Mutating a nanobody against ComK

The target is ComK, the transcription factor that controls competence for DNA uptake in Bacillota.

Target sequence: MVKEDERMYHACLSTHNYLNEMCLMNGFSLKGRQEAFIYQMKTKKFIPVVVNISKQEVYFPTKSKKAHDCIWINYANIQNVMYYHSYCRISFKDGTFLDCDHPKRIRNSMHLIFRFLNKNTPF

Its site spans helical residues such as Tyr75, Arg107, His111 and Phe114, strand residues such as Gln56, Gln79, Val81 and Tyr83, and loop residues such as Ser54, Ile78 and Phe123.

The binder is a nanobody, numbered sequentially rather than by an antibody scheme. Each set of mutations is made in the best binder so far, called the working design.

Starting binder: QVQLQESGGGLVQAGGSLRLSCAASGSVDDIANITWYRQAPGKQREWVATMNPNGRTNYASSVEGRFTLSRDNAKNTVYLQMNSLKPEDTAVYYCNLRTPEHPYWGQGTQVTVSS

Predicted structure:
Amino acid sequence: MVKEDERMYHACLSTHNYLNEMCLMNGFSLKGRQEAFIYQMKTKKFIPVVVNISKQEVYFPTKSKKAHDCIWINYANIQNVMYYHSYCRISFKDGTFLDCDHPKRIRNSMHLIFRFLNKNTPF
Amino acid sequence: QVQLQESGGGLVQAGGSLRLSCAASGSVDDIANITWYRQAPGKQREWVATMNPNGRTNYASSVEGRFTLSRDNAKNTVYLQMNSLKPEDTAVYYCNLRTPEHPYWGQGTQVTVSS
């Protein structure tokens, strides 16, 4: 499932094709984007998919990509994240939200993407 | 939550100097980009300078060599030293603090440079 604005796109097996199509529309393959991310950031799990650096369009998974309830979130759509002991709330710019049971994983992904964007943004 | 307060604006003659401060209140223990923007009347907000979490600074060409970013981590404060001020630097200056989770904005401080 992919969180786009107000829409939910659910299908983890077809998510690869969706994200690859988004990458191709921006002039890159999904595989190439993930290999570059791994090289730069030395990450091994929950690898974000970089679609468009200038628009900060980077997708990251809420849990294992094989889980039927995995949601891929576009970093560019996030307004705020509130971390609690057992969950976090991800608020989106359209006023919707998701509650996630893995606050540390979400925090790690948010910080990983932030560091990546700082390395790859001109200013 | 984080709140930002700009200060140090005012009226100064051309060629003069001002130091703007951006003080953060609340918990700021994570990495953040700190950016100054300015907006003159009738114009779009423009980027002035950014300090990255590792301390790297970048400046707009219009202010490079005249403006300097610095920070005091003990006070959670970032400074913009503005030297050799020109009338075209007249604007409201805004501080932006962008964490991985959220951008925060101050209310702005007026800088007026008279000829």
């Amino acid at each position: 499932m992919v969180k786009e604005d107000e829409r939910m796109y659910h299908a983890c097996l077809s998510t690869h094709n969706y994200l690859n199509e988004m990458c191709l529309m921006n002039g890159f393959s999904l595989k190439g984007r993930q290999e570059a991310f791994i090289y730069q950031m030395k990450t091994k799990k929950f690898i974000p998919v970089v679609v468009n650096i200038s628009k900060q369009e980077v997708y990251f998974p809420t849990k294992s990509k094989k889980a039927h309830d995995c949601i891929w979130i576009n970093y560019a759509n996030i307004q705020n994240v509130m971390y609690y002991h057992s969950y976090c709330r991800i608020s989106f710019k359209d006023g919707t939200f998701l509650d996630c049971d893995h606050p540390k994983r979400i925090r790690n992904s948010m910080h990983l993407i932030f560091r990546f964007l700082n390395k790859n943004t001109p200013f | 939550q984080v709140q930002l307060q700009e200060s140090g604006g005012g009226l100064v003659q051309a060629g003069g100097s001002l130091r703007l401060s951006c003080a953060a209140s609340g918990s700021v223990d994570d990495i953040a980009n700190i950016t100054w923007y300015r907006q003159a009347p009738g114009k779009q907000r423009e980027w002035v300078a950014t300090m990255n979490p590792n301390g790297r600074t970048n400046y707009a060409s219009s202010v490079e060599g005249r403006f300097t970013l610095s920070r005091d981590n003990a006070k959670n404060t970032v400074y913009l030293q503005m030297n050799s001020l020109k009338p075209e630097d007249t604007a409201v200056y805004y501080c932006n603090l962008r964490t991985p989770e959220h951008p925060y904005w101050g209310q702005g401080t007026q800088v007026t440079v008279s000829s």

All structures and changes in binding here are computed, not measured.

Design 1. Problem: D30F/P100A changes CDR1 and CDR3 of the starting binder, which has no reliable placement on ComK and so no known contacts. Is it predicted to bind better or worse? Solution: Worse. Adding an aromatic group and removing the proline ring leaves the placement unsettled, so contacts cannot explain the drop.

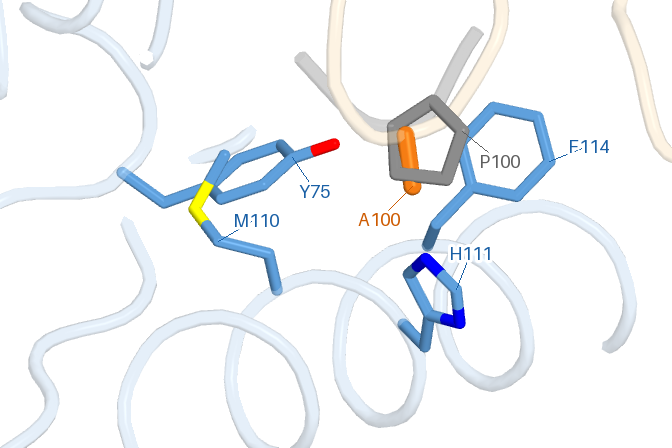
P100A near target Tyr75, Met110, His111 and Phe114, with the old side chain gray, the new one orange and target residues blue. In every panel, a dashed line is a polar contact in that particular model; the text goes by what most predictions agree on, which may be fewer bonds.

Design 2. Problem: A32F/P100T enlarges a small CDR1 residue and puts a branched, polar one in CDR3. Does the binder stick better? Solution: No, predicted binding is worse. The pose stays uncertain, and neither mutation can be blamed alone.

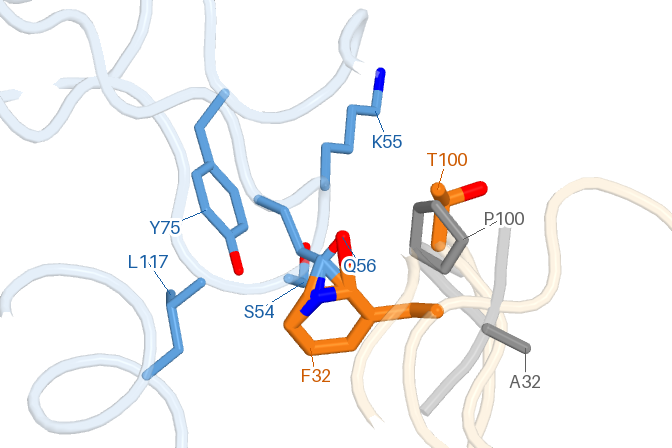
A32F/P100T near target Ser54, Lys55, Gln56, Tyr75 and Leu117, with the old binder laid onto the new pose.

Design 3. Problem: P100N alone replaces the proline with a polar amide. What is the expected effect? Solution: It is expected to diminish binding. No dependable contacts emerge, but proline restricts the backbone, so losing it may loosen CDR3.

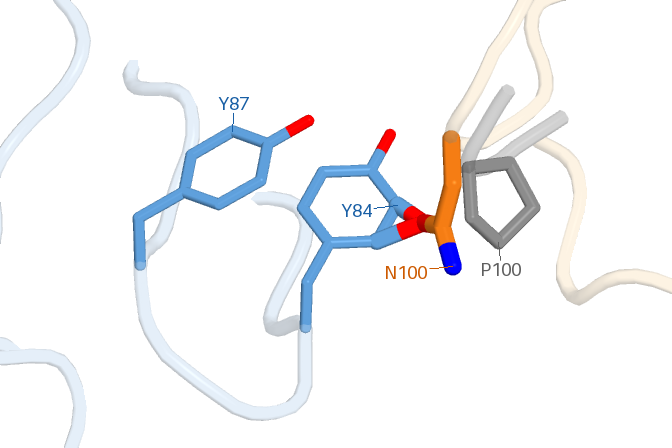
P100N near target Tyr84 and Tyr87, with the old binder overlaid on the new pose.

Design 4. Problem: D30S/P100D removes a negative charge from CDR1 and adds one to CDR3. Is this predicted to be an improvement? Solution: No, a step backward. The binder still lacks a clear position, and the proline's loss is only one possible cause.

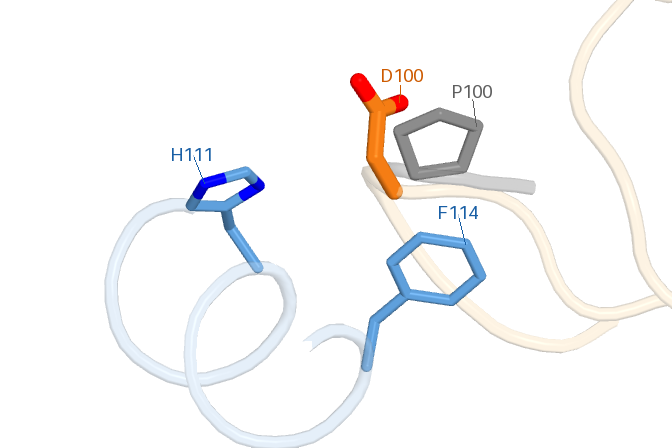
P100D near target His111 and Phe114, with the old binder laid onto the new pose.

Design 5. Problem: Suppose T99M/H102L replaces two polar CDR3 residues with hydrophobic ones. What happens to binding? Solution: It is predicted to weaken. The extra nonpolar surface yields no convincing docking site.

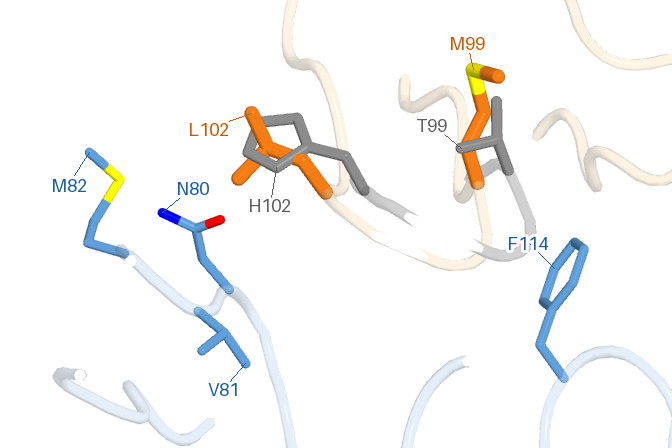
T99M/H102L near target Asn80, Val81, Met82 and Phe114, with the old binder superimposed on the new pose.

Design 6. Problem: T99V/P100S removes a hydroxyl from one CDR3 position and introduces one at the next. Is complex formation favored or disfavored? Solution: Disfavored in the model. The pose is unresolved, though the result fits the other proline replacements.

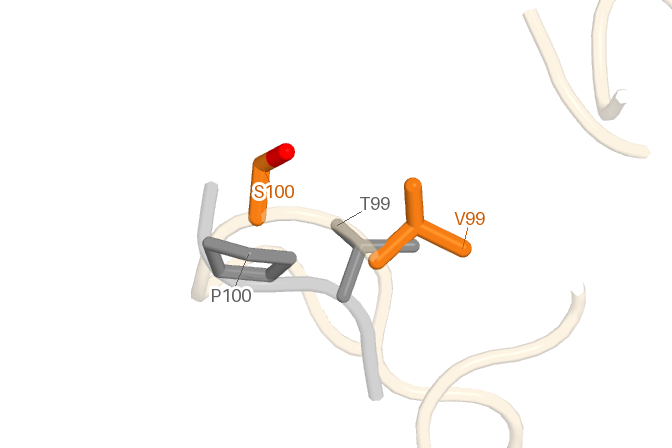
T99V/P100S, with the old binder laid onto the new pose and no target residue close enough to draw.

Design 7. Problem: I31Y/T99I puts an aromatic ring in CDR1 and a larger branched side chain in CDR3. Should it bind better or worse? Solution: Worse; predicted binding drops. There are no trustworthy contacts to say why.

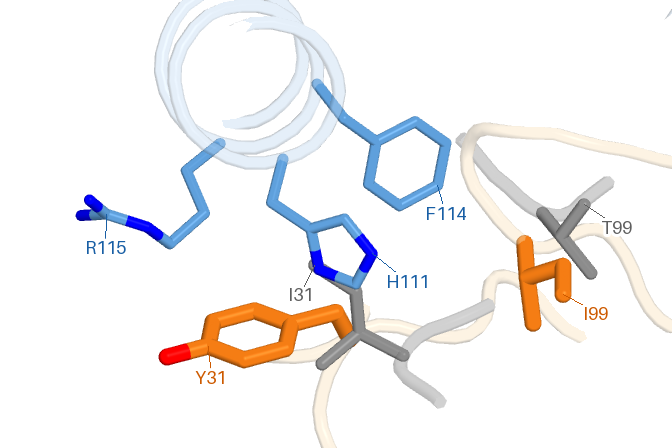
I31Y/T99I near target His111, Phe114 and Arg115.

Design 8. Problem: P100V keeps the position nonpolar and similar in size. Does it help the binder stick? Solution: No, it makes predicted binding worse, again without a settled pose. Since valine and asparagine each lose on their own, proline's ring probably matters more than its hydrophobicity.

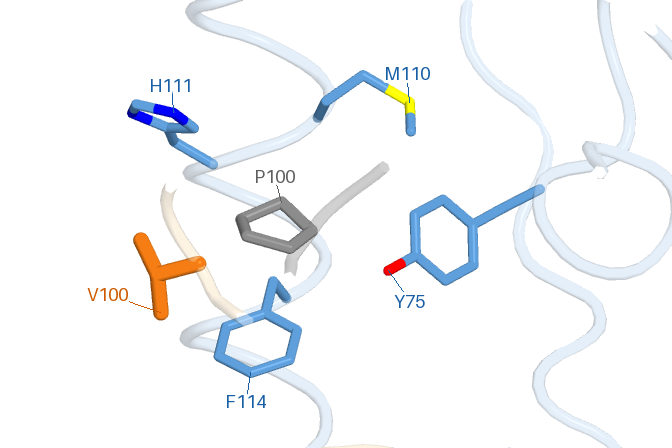
P100V near target Tyr75, Met110, His111 and Phe114.

Design 9. Problem: T99V/E101L strips a hydroxyl and a negative charge from CDR3. What effect is expected? Solution: Binding is expected to diminish. The placement remains doubtful, and every pair making binder Thr99 more hydrophobic has now lost, although none isolates that change.

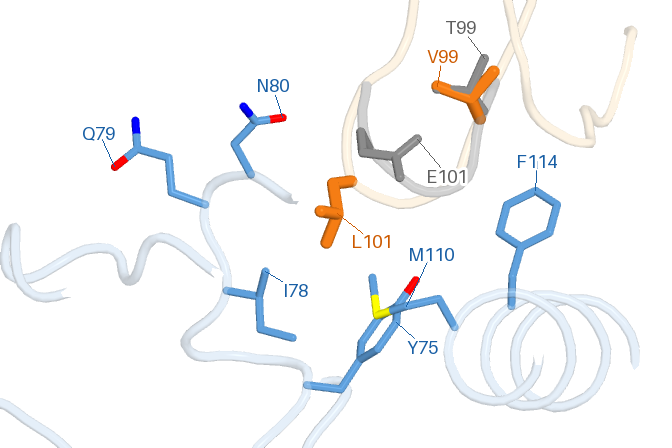
T99V/E101L near target Tyr75, Ile78, Gln79, Asn80, Met110 and Phe114, with the old binder laid onto the new pose.

Design 10. Problem: A32V/R98Y adds bulk in CDR1 and trades a positive charge for an aromatic ring in CDR3. Is it predicted to improve on the working design? Solution: No, it is a step back, with no reliable interface to explain it. The starting binder remains the working design.

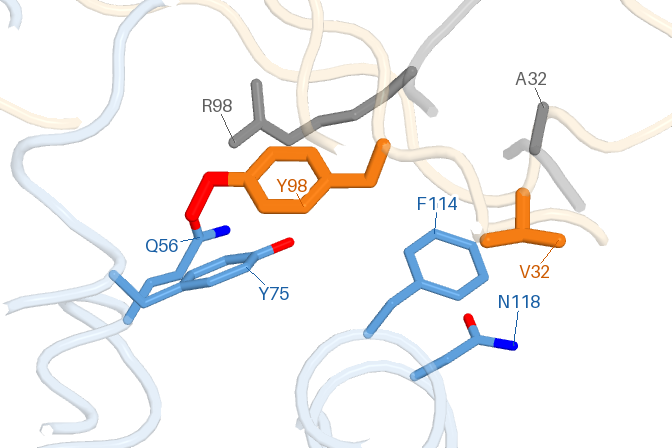
A32V/R98Y near target Gln56, Tyr75, Phe114 and Asn118.

Design 11. Problem: Suppose A32G/H102N trims a methyl group from CDR1 and swaps a CDR3 ring for a smaller amide, neither old residue having established contacts. What happens? Solution: Predicted binding improves greatly, and this becomes the working design, now with a credible pose. Binder Asn102 packs against target Val81 and hydrogen-bonds to its backbone, while binder Gly32 only grazes target Phe114 and Asn118. The amide may suit an exposed strand edge, and glycine may make room, consistent with the losses involving larger residues there. The two contributions cannot be separated.

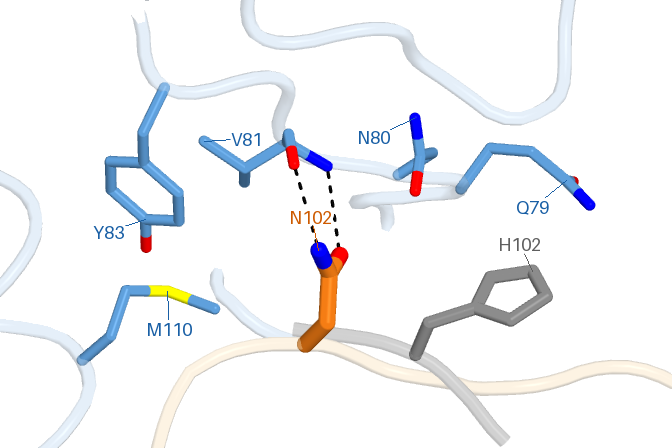
H102N near target Gln79, Asn80, Val81, Tyr83 and Met110.

Design 12. Problem: D30S/N58E changes binder Asp30, which brushes target Phe114, and binder Asn58 in CDR2, which packs against and hydrogen-bonds to target Ser54. Is complex formation favored? Solution: Favored in the model, so both mutations are carried forward. Binder Ser30 now rests against Phe114, and binder Glu58 keeps both Ser54 contacts. Binder Trp105 gains a hydrogen bond to the target Ile78 backbone, while binder Arg98 loses those to target Gln56 and the Ala76 backbone. Uncharged serine may sit more comfortably by an aromatic ring, but D30S also appears in losing design 4 and is never tested alone.

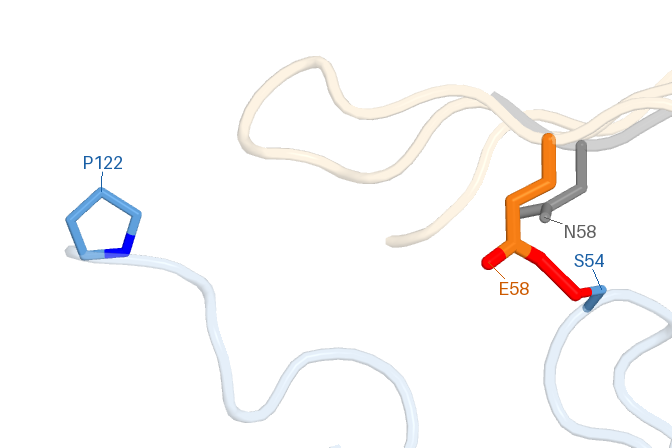
N58E near target Ser54 and Pro122.

Design 13. Problem: R98Y/N102M changes two CDR3 residues. Binder Arg98 packs against target Tyr75 and Phe114 and hydrogen-bonds to the Tyr75 backbone, while binder Asn102 holds target Val81. Is predicted binding better or worse? Solution: Far worse, and the pose becomes uncertain again. Methionine cannot replace the amide's hydrogen bond, and tyrosine lacks arginine's flexible reach. Either or both could be responsible.

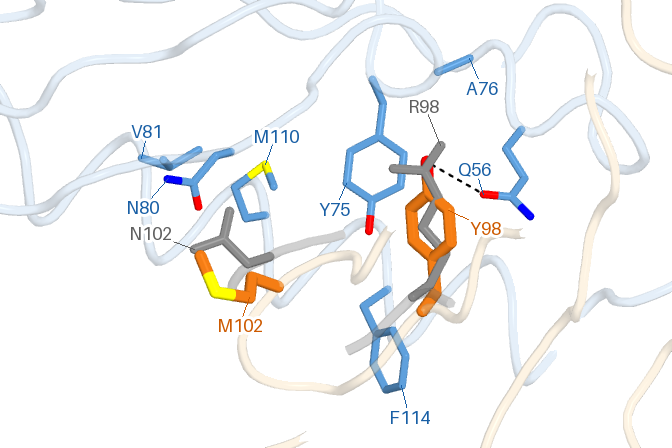
R98Y/N102M near target Gln56, Tyr75, Ala76, Asn80, Val81, Met110 and Phe114.

Design 14. Problem: P103S replaces a CDR3 proline that lies against target Ile78. Does the binder stick better? Solution: No, predicted binding is much worse. Serine hydrogen-bonds to the Ile78 backbone but gives up the packing. Binder Asn33 also loses its hydrogen bond and packing with target Gln56, and binder Arg45 leaves target Lys93. The new bond apparently cannot repay the loss of a rigid, nonpolar ring.

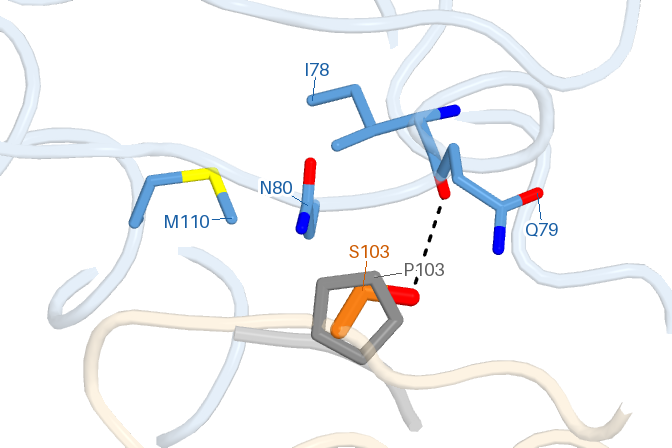
P103S near target Ile78, Gln79, Asn80 and Met110.

Design 15. Problem: P103G removes the side chain from that same contact with target Ile78. What is the expected effect? Solution: Binding is expected to diminish sharply. Glycine makes only glancing contact with target Gln79 and Asn80, although binder Arg98 gains hydrogen bonds to the target backbone at Ala76 and Ile78. As with serine, lost packing and a looser loop probably outweigh new hydrogen bonds.

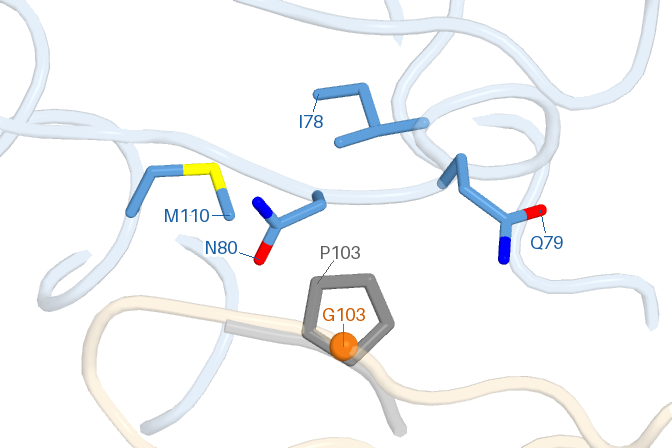
P103G near target Ile78, Gln79, Asn80 and Met110.

Design 16. Problem: E101Y replaces a CDR3 glutamate that forms a salt bridge with target Arg107 and a hydrogen bond with target His111. It packs against both and against target Tyr83, to which its backbone hydrogen-bonds. Is the variant predicted to be an improvement? Solution: Yes, and it becomes the working design. Binder Tyr101 loses the salt bridge and the His111 bond, but keeps the backbone bond and all three packing partners. A broad ring may fit these flat side chains better and cost less to remove from water than a carboxylate.

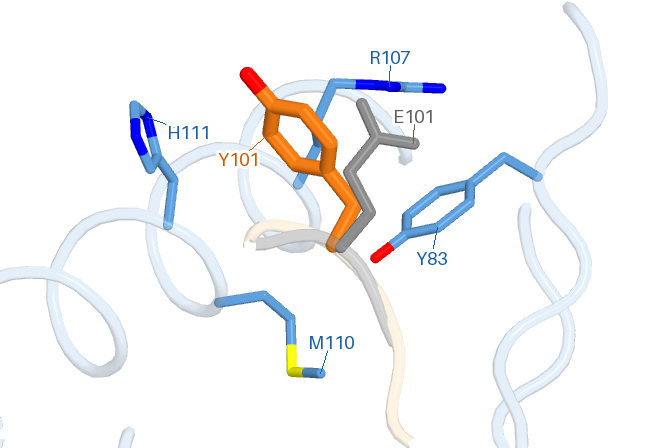
E101Y near target Tyr83, Arg107, Met110 and His111.

The best design carries D30S/A32G/N58E/E101Y/H102N. It has a confidently modelled interface and is predicted to bind far better than the start.

Final binder: QVQLQESGGGLVQAGGSLRLSCAASGSVDSIGNITWYRQAPGKQREWVATMNPNGRTEYASSVEGRFTLSRDNAKNTVYLQMNSLKPEDTAVYYCNLRTPYNPYWGQGTQVTVSS

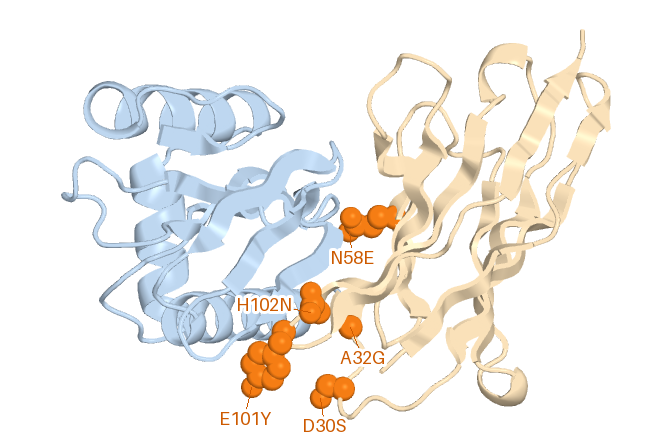
The whole final complex, with the target pale blue, the binder pale orange and side chains that differ from the start as orange spheres.

What does ComK want from a binder? The predictions favor a CDR3 that combines packing with hydrogen bonds to the target backbone. Binder Arg98 reaches target Tyr75, and binder Asn102 supplies a small amide at target Val81. Binder position 101 favors tyrosine over glutamate against target Tyr83, Arg107 and His111. Prolines are preferred at binder position 100, against target His111 and Phe114, and at 103, against target Ile78.

In CDR1, the predictions lean toward small, uncharged residues at 30 and 32 near target Phe114, though these were only tested in pairs. Binder Glu58 bonds to target Ser54. Unmutated binder residues complete the modelled interface: Asn33 and Thr35 at target Gln56, Trp47 and Thr50 around target Ser54, Asn52 and Arg56 along target Thr121 to Phe123, and Trp105 at target Gln79.

The predictions argue against replacing either CDR3 proline, even to gain a hydrogen bond. More tentatively, they discourage bulk at binder position 32, tyrosine at 98, and hydrophobic replacements at 99 or 102.